# Nanobody mutations at a helical site on a HEPN AbiU2-like protein

The target was a HEPN AbiU2-like domain-containing protein from Gammaproteobacteria. The site lay mostly on helices, where aromatic and aliphatic side chains sat among charged ones, many of them acidic. All structures and binding effects described here were computed predictions, not experimental measurements.

Target sequence: MNNTPIKDFQAHVSKERTHLSQVRRAFTTGLEIETIDPGLVNFYVVCCDYLEYALSRLIAQDYILHDLLVPHIEPKNQEYLDKLTRLQKGLNAMESAIEKLSAAKNNLIRSGLYETEEFKEEARSFLDVFLNMLASNRHSTIDLEQKVFTPKDWEKLAGVTEESIQMEEKLFLNTKLSAPKGCDPDSFPPLGHHQQPS

Starting nanobody (VHH) sequence: QVQLQESGGGLVQAGGSLRLSCAASGRIFIILLLGWFRQAPGTEREFVAAILRSISPTYYADSVKGRFTISIDKAKNTVYLQMNSLKPEDTAVYYCAADRVFDVTGPYDYWGQGTQVTVSS

Residues were numbered sequentially along each chain, not by an antibody scheme. All three of the nanobody's binding loops, CDR1, CDR2 and CDR3, touched the target in the starting model. Each mutant was made from the running best and compared with it.

## CDR1 and CDR3 against the helices

With glutamate in place of Leu32 in CDR1, predicted affinity decreased. The leucine had rested against target Ser56, Arg57 and Ala60, whereas the mutant could not be placed reliably on the target. Although glutamate might have paired with that arginine, the cost of partly burying a charge probably outweighed any attraction.

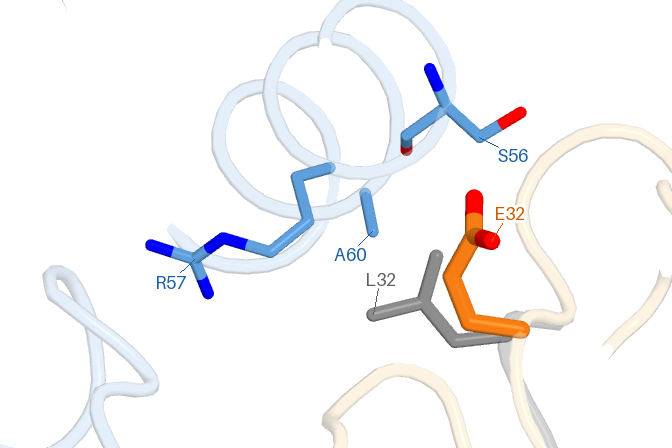
Glutamate (orange) in place of Leu32 (gray), overlaid on the earlier pose, with target Ser56, Arg57 and Ala60 (blue). The close-ups each come from a single predicted structure, whose polar contacts are dashed; a bond that most other predictions lack is treated as absent in the text.

Alanine in place of Phe102 in CDR3 gave a poorer predicted binder. The phenylalanine had contacted target Tyr53, Glu163, Ser164 and Met167 while its backbone hydrogen-bonded to Thr161. No dependable binding arrangement emerged with alanine, whose methyl group presumably left too much of that space empty.

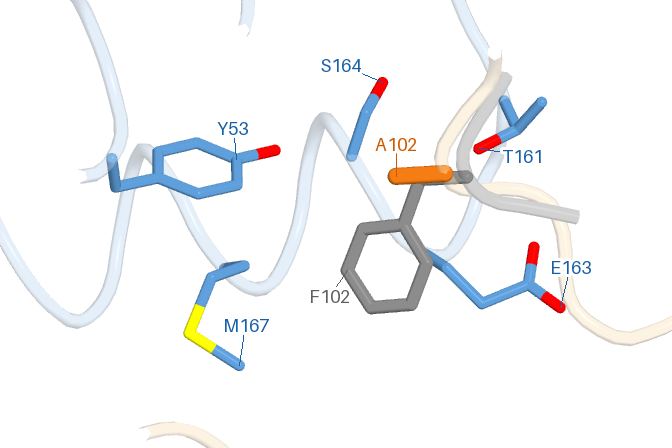
Alanine in place of Phe102, overlaid on the earlier pose, with target Tyr53, Thr161, Glu163, Ser164 and Met167.

Threonine in place of Ile28 in CDR1, together with glycine in place of Ser56 in CDR2, was predicted to boost binding greatly, and this mutant became the running best. Neither position held a steady target contact before or after, and binder framework Lys74 lost its hydrogen bond to target Ser102, so the contacts did not explain the gain. A change in loop shape was possible, but neither mutation could be credited alone.

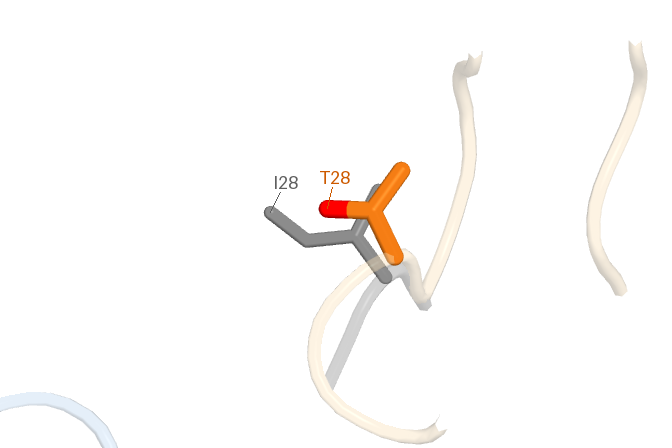
Threonine in place of Ile28, with no target residue near enough to be drawn.

With asparagine in place of Asp103 in CDR3, predicted affinity decreased sharply. The aspartate had touched target Thr161 and lain near the like-charged Glu163, so removing its charge might have seemed helpful. Yet the mutant had no reliable placement, a result the contacts left unexplained. The aspartate may have helped to shape the loop.

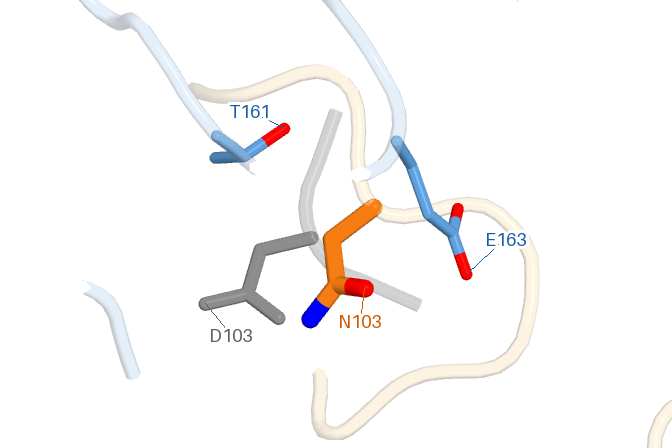
Asparagine in place of Asp103, beside target Thr161 and Glu163.

Leucine in place of Phe102 made a much poorer predicted binder. It reached the same target residues as the ring and kept the backbone hydrogen bond to Thr161, but binder Val104 lost its backbone hydrogen bond to target Glu163. This suggested that the broad, flat ring positioned the neighbouring stretch of CDR3 in a way that a smaller hydrophobic group could not.

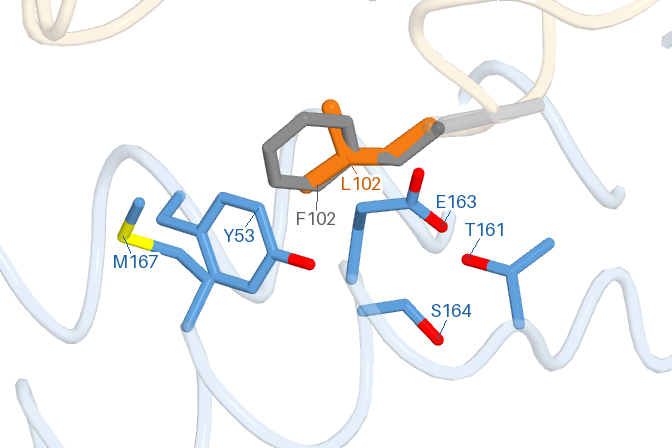
Leucine in place of Phe102, among target Tyr53, Thr161, Glu163, Ser164 and Met167.

## Around target Tyr63 and Tyr53

Histidine in place of Ile30 in CDR1 left predicted affinity about the same and was not carried forward. Both side chains lay against target Tyr63, although in the mutant binder Asp103 no longer touched target Thr161. Position 30 appeared to tolerate a more polar residue.

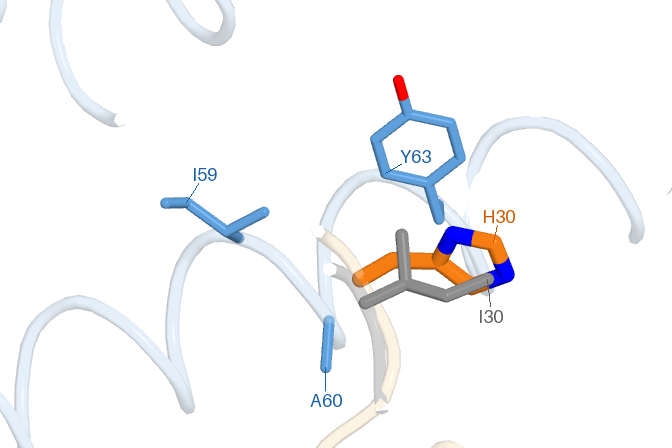
Histidine in place of Ile30, near target Ile59, Ala60 and Tyr63.

Tyrosine in place of Arg27 in CDR1 was predicted to diminish binding greatly. The arginine had lain along target Tyr63 and hydrogen-bonded to Gln88, while the mutant found no convincing fit. A rigid, neutral ring probably could not reproduce the reach and polar interactions of a flexible, positively charged side chain.

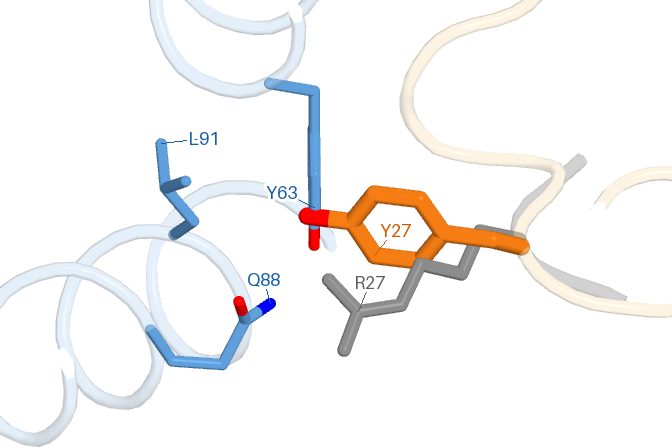
Tyrosine in place of Arg27, overlaid on the earlier pose, with target Tyr63, Gln88 and Leu91.

Phenylalanine in place of Leu52 in CDR2 brought a large decrease in predicted affinity. The leucine had nestled against target Tyr53 and Met167, and the mutant's position on the target was uncertain. Binder Phe102 already used those same target residues, so another ring may have overcrowded the patch.

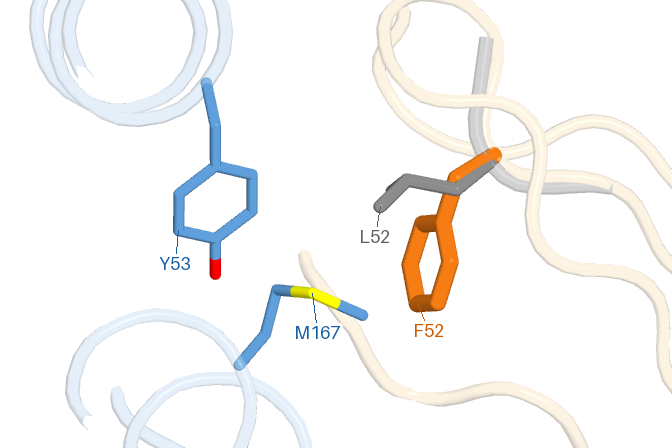
Phenylalanine in place of Leu52, overlaid on the earlier pose, with target Tyr53 and Met167.

## CDR3 and the target loop beside it

Isoleucine in place of Val101 in CDR3 gave a better predicted binder, which became the running best. Like valine, it contacted Gly159 in a target loop, and elsewhere binder Ile55 regained a contact with target Glu52 seen in the starting design. The extra carbon may have fitted more snugly against the glycine and subtly adjusted how the nanobody sat.

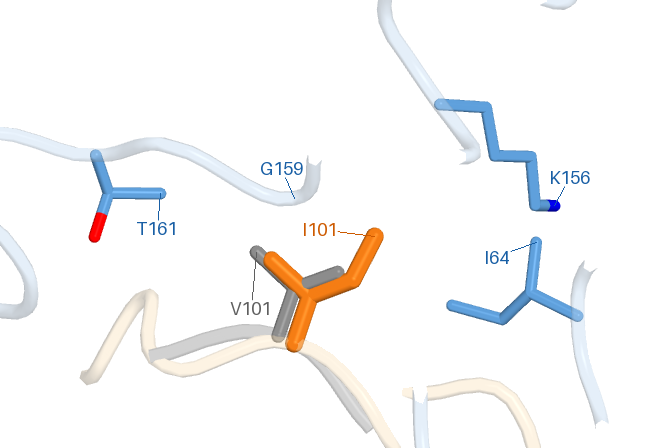
Isoleucine in place of Val101, near target Ile64, Lys156, Gly159 and Thr161.

Leucine in place of Phe102, now next to Ile101, was again predicted to diminish binding greatly. As before, leucine kept the ring's partners while binder Val104 lost its backbone hydrogen bond to target Glu163. Binder Leu32 also lost touch with target Ala60. The larger neighbour apparently did not compensate for the missing ring.

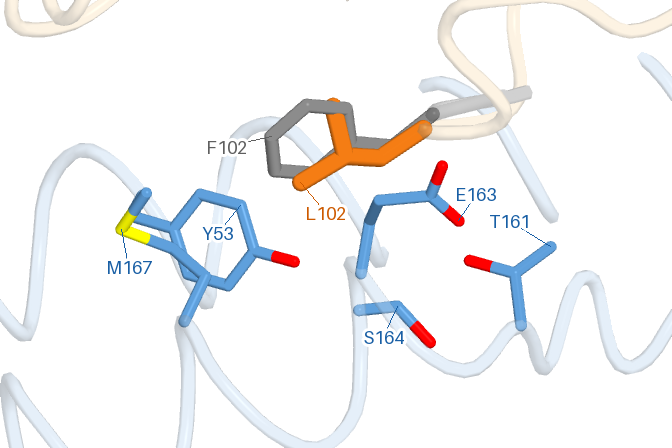
Leucine in place of Phe102, with target Tyr53, Thr161, Glu163, Ser164 and Met167.

A mutant with leucine in place of both Ile30 in CDR1 and Arg100 in CDR3 was a much poorer predicted binder. Ile30 had touched target Tyr63, and Arg100 had lain against target Ile64 and formed a salt bridge with Asp67, despite the nearby positive charge of Lys156. No trustworthy complex emerged. Loss of the salt bridge was a plausible cause, but the two mutations were not tested separately.

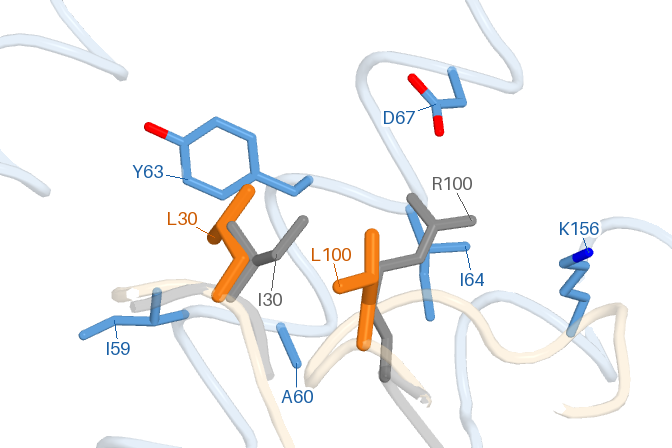
Leucine in place of Ile30 and Arg100, overlaid on the earlier pose, with target residues including Tyr63, Ile64, Asp67 and Lys156.

## CDR1 and CDR2 across the helical face

With methionine in place of Leu32, predicted affinity was essentially unchanged, and leucine stayed. Methionine kept the contacts with target Ser56, Arg57 and Ala60 and also reached Tyr53. Binder Val104 gained packing against target Glu163, while binder Ile55 lost it against target Glu52. The gains and losses seemed to cancel, so a longer nonpolar chain was merely tolerated.

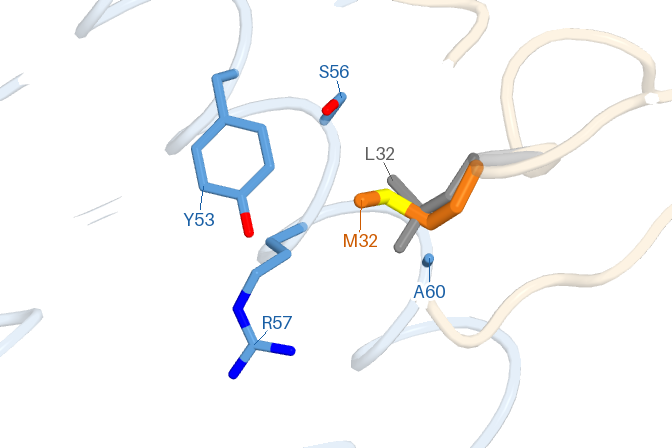
Methionine in place of Leu32, beside target Tyr53, Ser56, Arg57 and Ala60.

Valine in place of Leu32, combined with tryptophan in place of Tyr59 in CDR2, decreased predicted affinity steeply. Leu32 had covered target Ser56, Arg57 and Ala60, whereas Tyr59 had only grazed target Met167. The mutant settled into no reliable arrangement. Valine may have been too short or tryptophan too bulky, and their effects could not be separated.

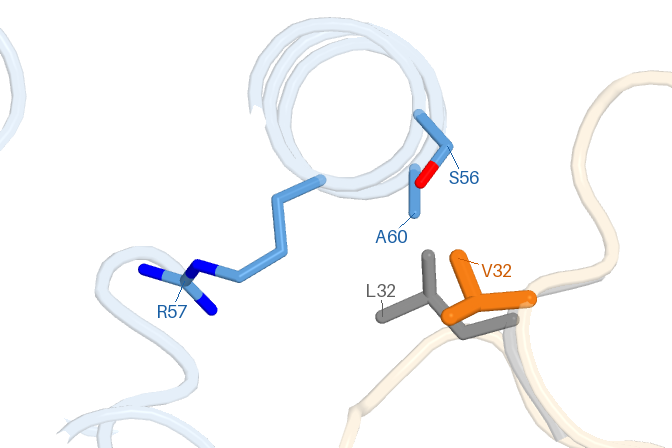
Valine in place of Leu32, overlaid on the earlier pose, with target Ser56, Arg57 and Ala60.

Serine in place of Ile30 was predicted to boost binding and joined the running best. Serine still touched target Tyr63, and binder Val104 gained packing against target Glu163. Taken with the neutral histidine result, this implied that position 30 did not need hydrophobic bulk, and that a small residue might let the loops settle more closely.

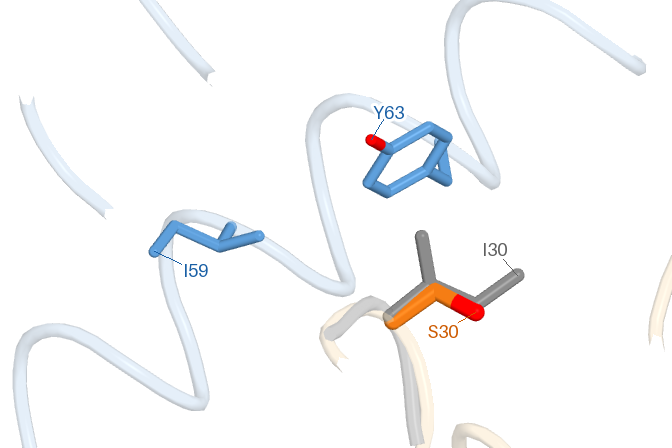
Serine in place of Ile30, near target Ile59 and Tyr63.

With isoleucine in place of Phe29 in CDR1, predicted affinity increased, and the mutation was kept. The ring had contacted target Ile59, Glu95, Ile98 and Glu99. Isoleucine retained Ile59 and Glu95 but exchanged the others for Tyr63, Leu91 and Asn92, and binder Arg53 gained a salt bridge with target Glu95. The branched side chain seemed to suit this neighbouring patch, perhaps also leaving room for the charge pair.

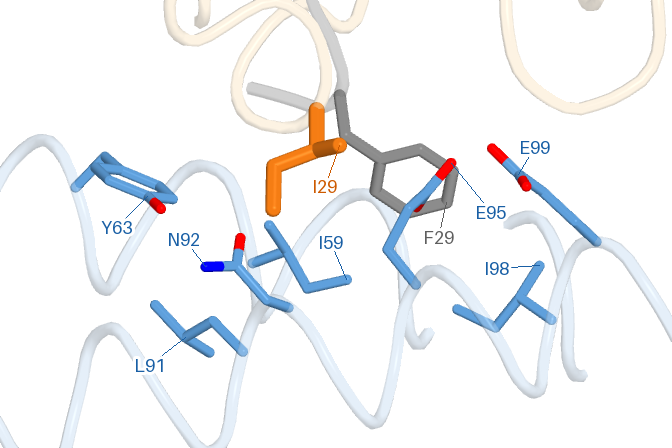
Isoleucine in place of Phe29, among target Ile59, Tyr63, Leu91, Asn92, Glu95, Ile98 and Glu99.

Asparagine in place of Ile55 in CDR2 produced a far poorer predicted binder. The isoleucine had pressed against target Asp49, Glu52 and Leu171, and the mutant could not be positioned with confidence. Despite the acidic neighbours, this spot probably depended on nonpolar contact with the leucine and the carbon portions of the acids.

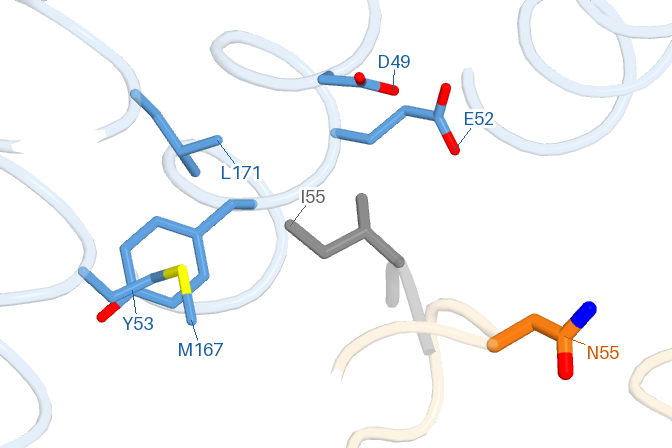
Asparagine in place of Ile55, overlaid on the earlier pose, with target Asp49, Glu52, Tyr53, Met167 and Leu171.

Arginine in place of Ile29 was predicted to diminish binding severely. Isoleucine had fitted among target Ile59, Tyr63, Leu91, Asn92 and Glu95, while the arginine mutant had no well-defined placement. A long, charged side chain was probably ill suited to this partly hydrophobic patch, even with glutamates nearby.

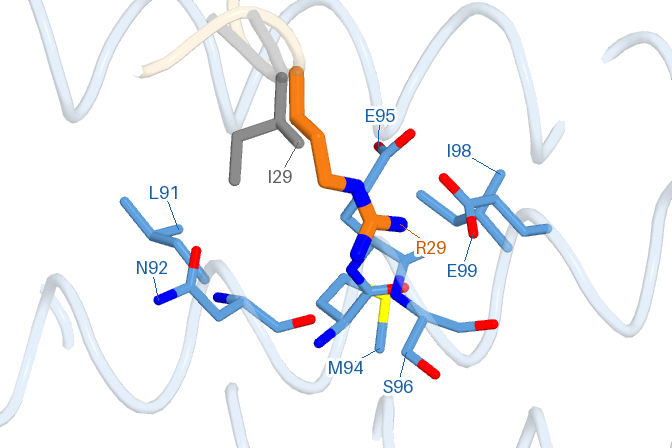
Arginine in place of Ile29, overlaid on the earlier pose, with target residues including Leu91, Asn92, Glu95 and Glu99.

With valine in place of Tyr59, predicted affinity decreased, so tyrosine was retained. Its light touch on target Met167 gave way to no steady contact, and the salt bridge from binder Arg53 to target Glu95 disappeared. The tyrosine may have mattered mainly by supporting the shape of CDR2.

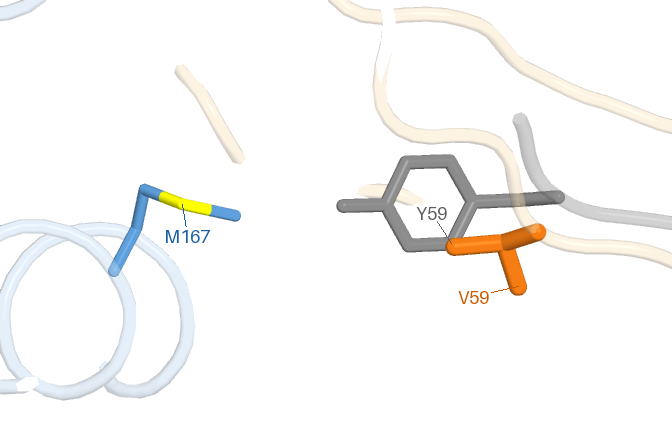
Valine in place of Tyr59, near target Met167.

## The whole interface

The overall best design carried threonine in place of Ile28, isoleucine in place of Phe29, serine in place of Ile30, glycine in place of Ser56 and isoleucine in place of Val101. It was a far better predicted binder than the starting nanobody, and its interface was modelled with confidence.

Final sequence: QVQLQESGGGLVQAGGSLRLSCAASGRTISILLLGWFRQAPGTEREFVAAILRSIGPTYYADSVKGRFTISIDKAKNTVYLQMNSLKPEDTAVYYCAADRIFDVTGPYDYWGQGTQVTVSS

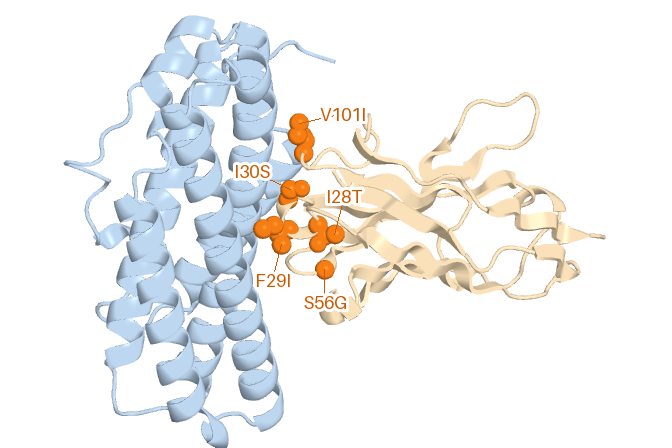
The final complex, with the target in pale blue, the binder in pale orange and the side chains that differ from the start as orange spheres.

The predictions favored closely fitted nonpolar side chains across the helices. On the binder, these were phenylalanine at 102 and leucine at 52 against target Tyr53 and Met167, leucine or methionine at 32, and isoleucine at 29, 55 and 101. Small, polar serine was preferred at 30, and Thr28 and Gly56 were favored as a pair without steady target contact.

Around this packing, the favored design paired binder Arg27 and Arg100 with target Asp67, and binder Arg53 with target Glu95, while the CDR3 backbone hydrogen-bonded to target Thr161 and Glu163. The predictions also favored keeping binder Asp103 and Tyr59, however dispensable their contacts looked. They argued against shrinking Phe102, putting phenylalanine at 52 or tyrosine at 27, and placing charged or polar side chains at 29, 32 or 55 merely because a possible partner lay nearby on the target.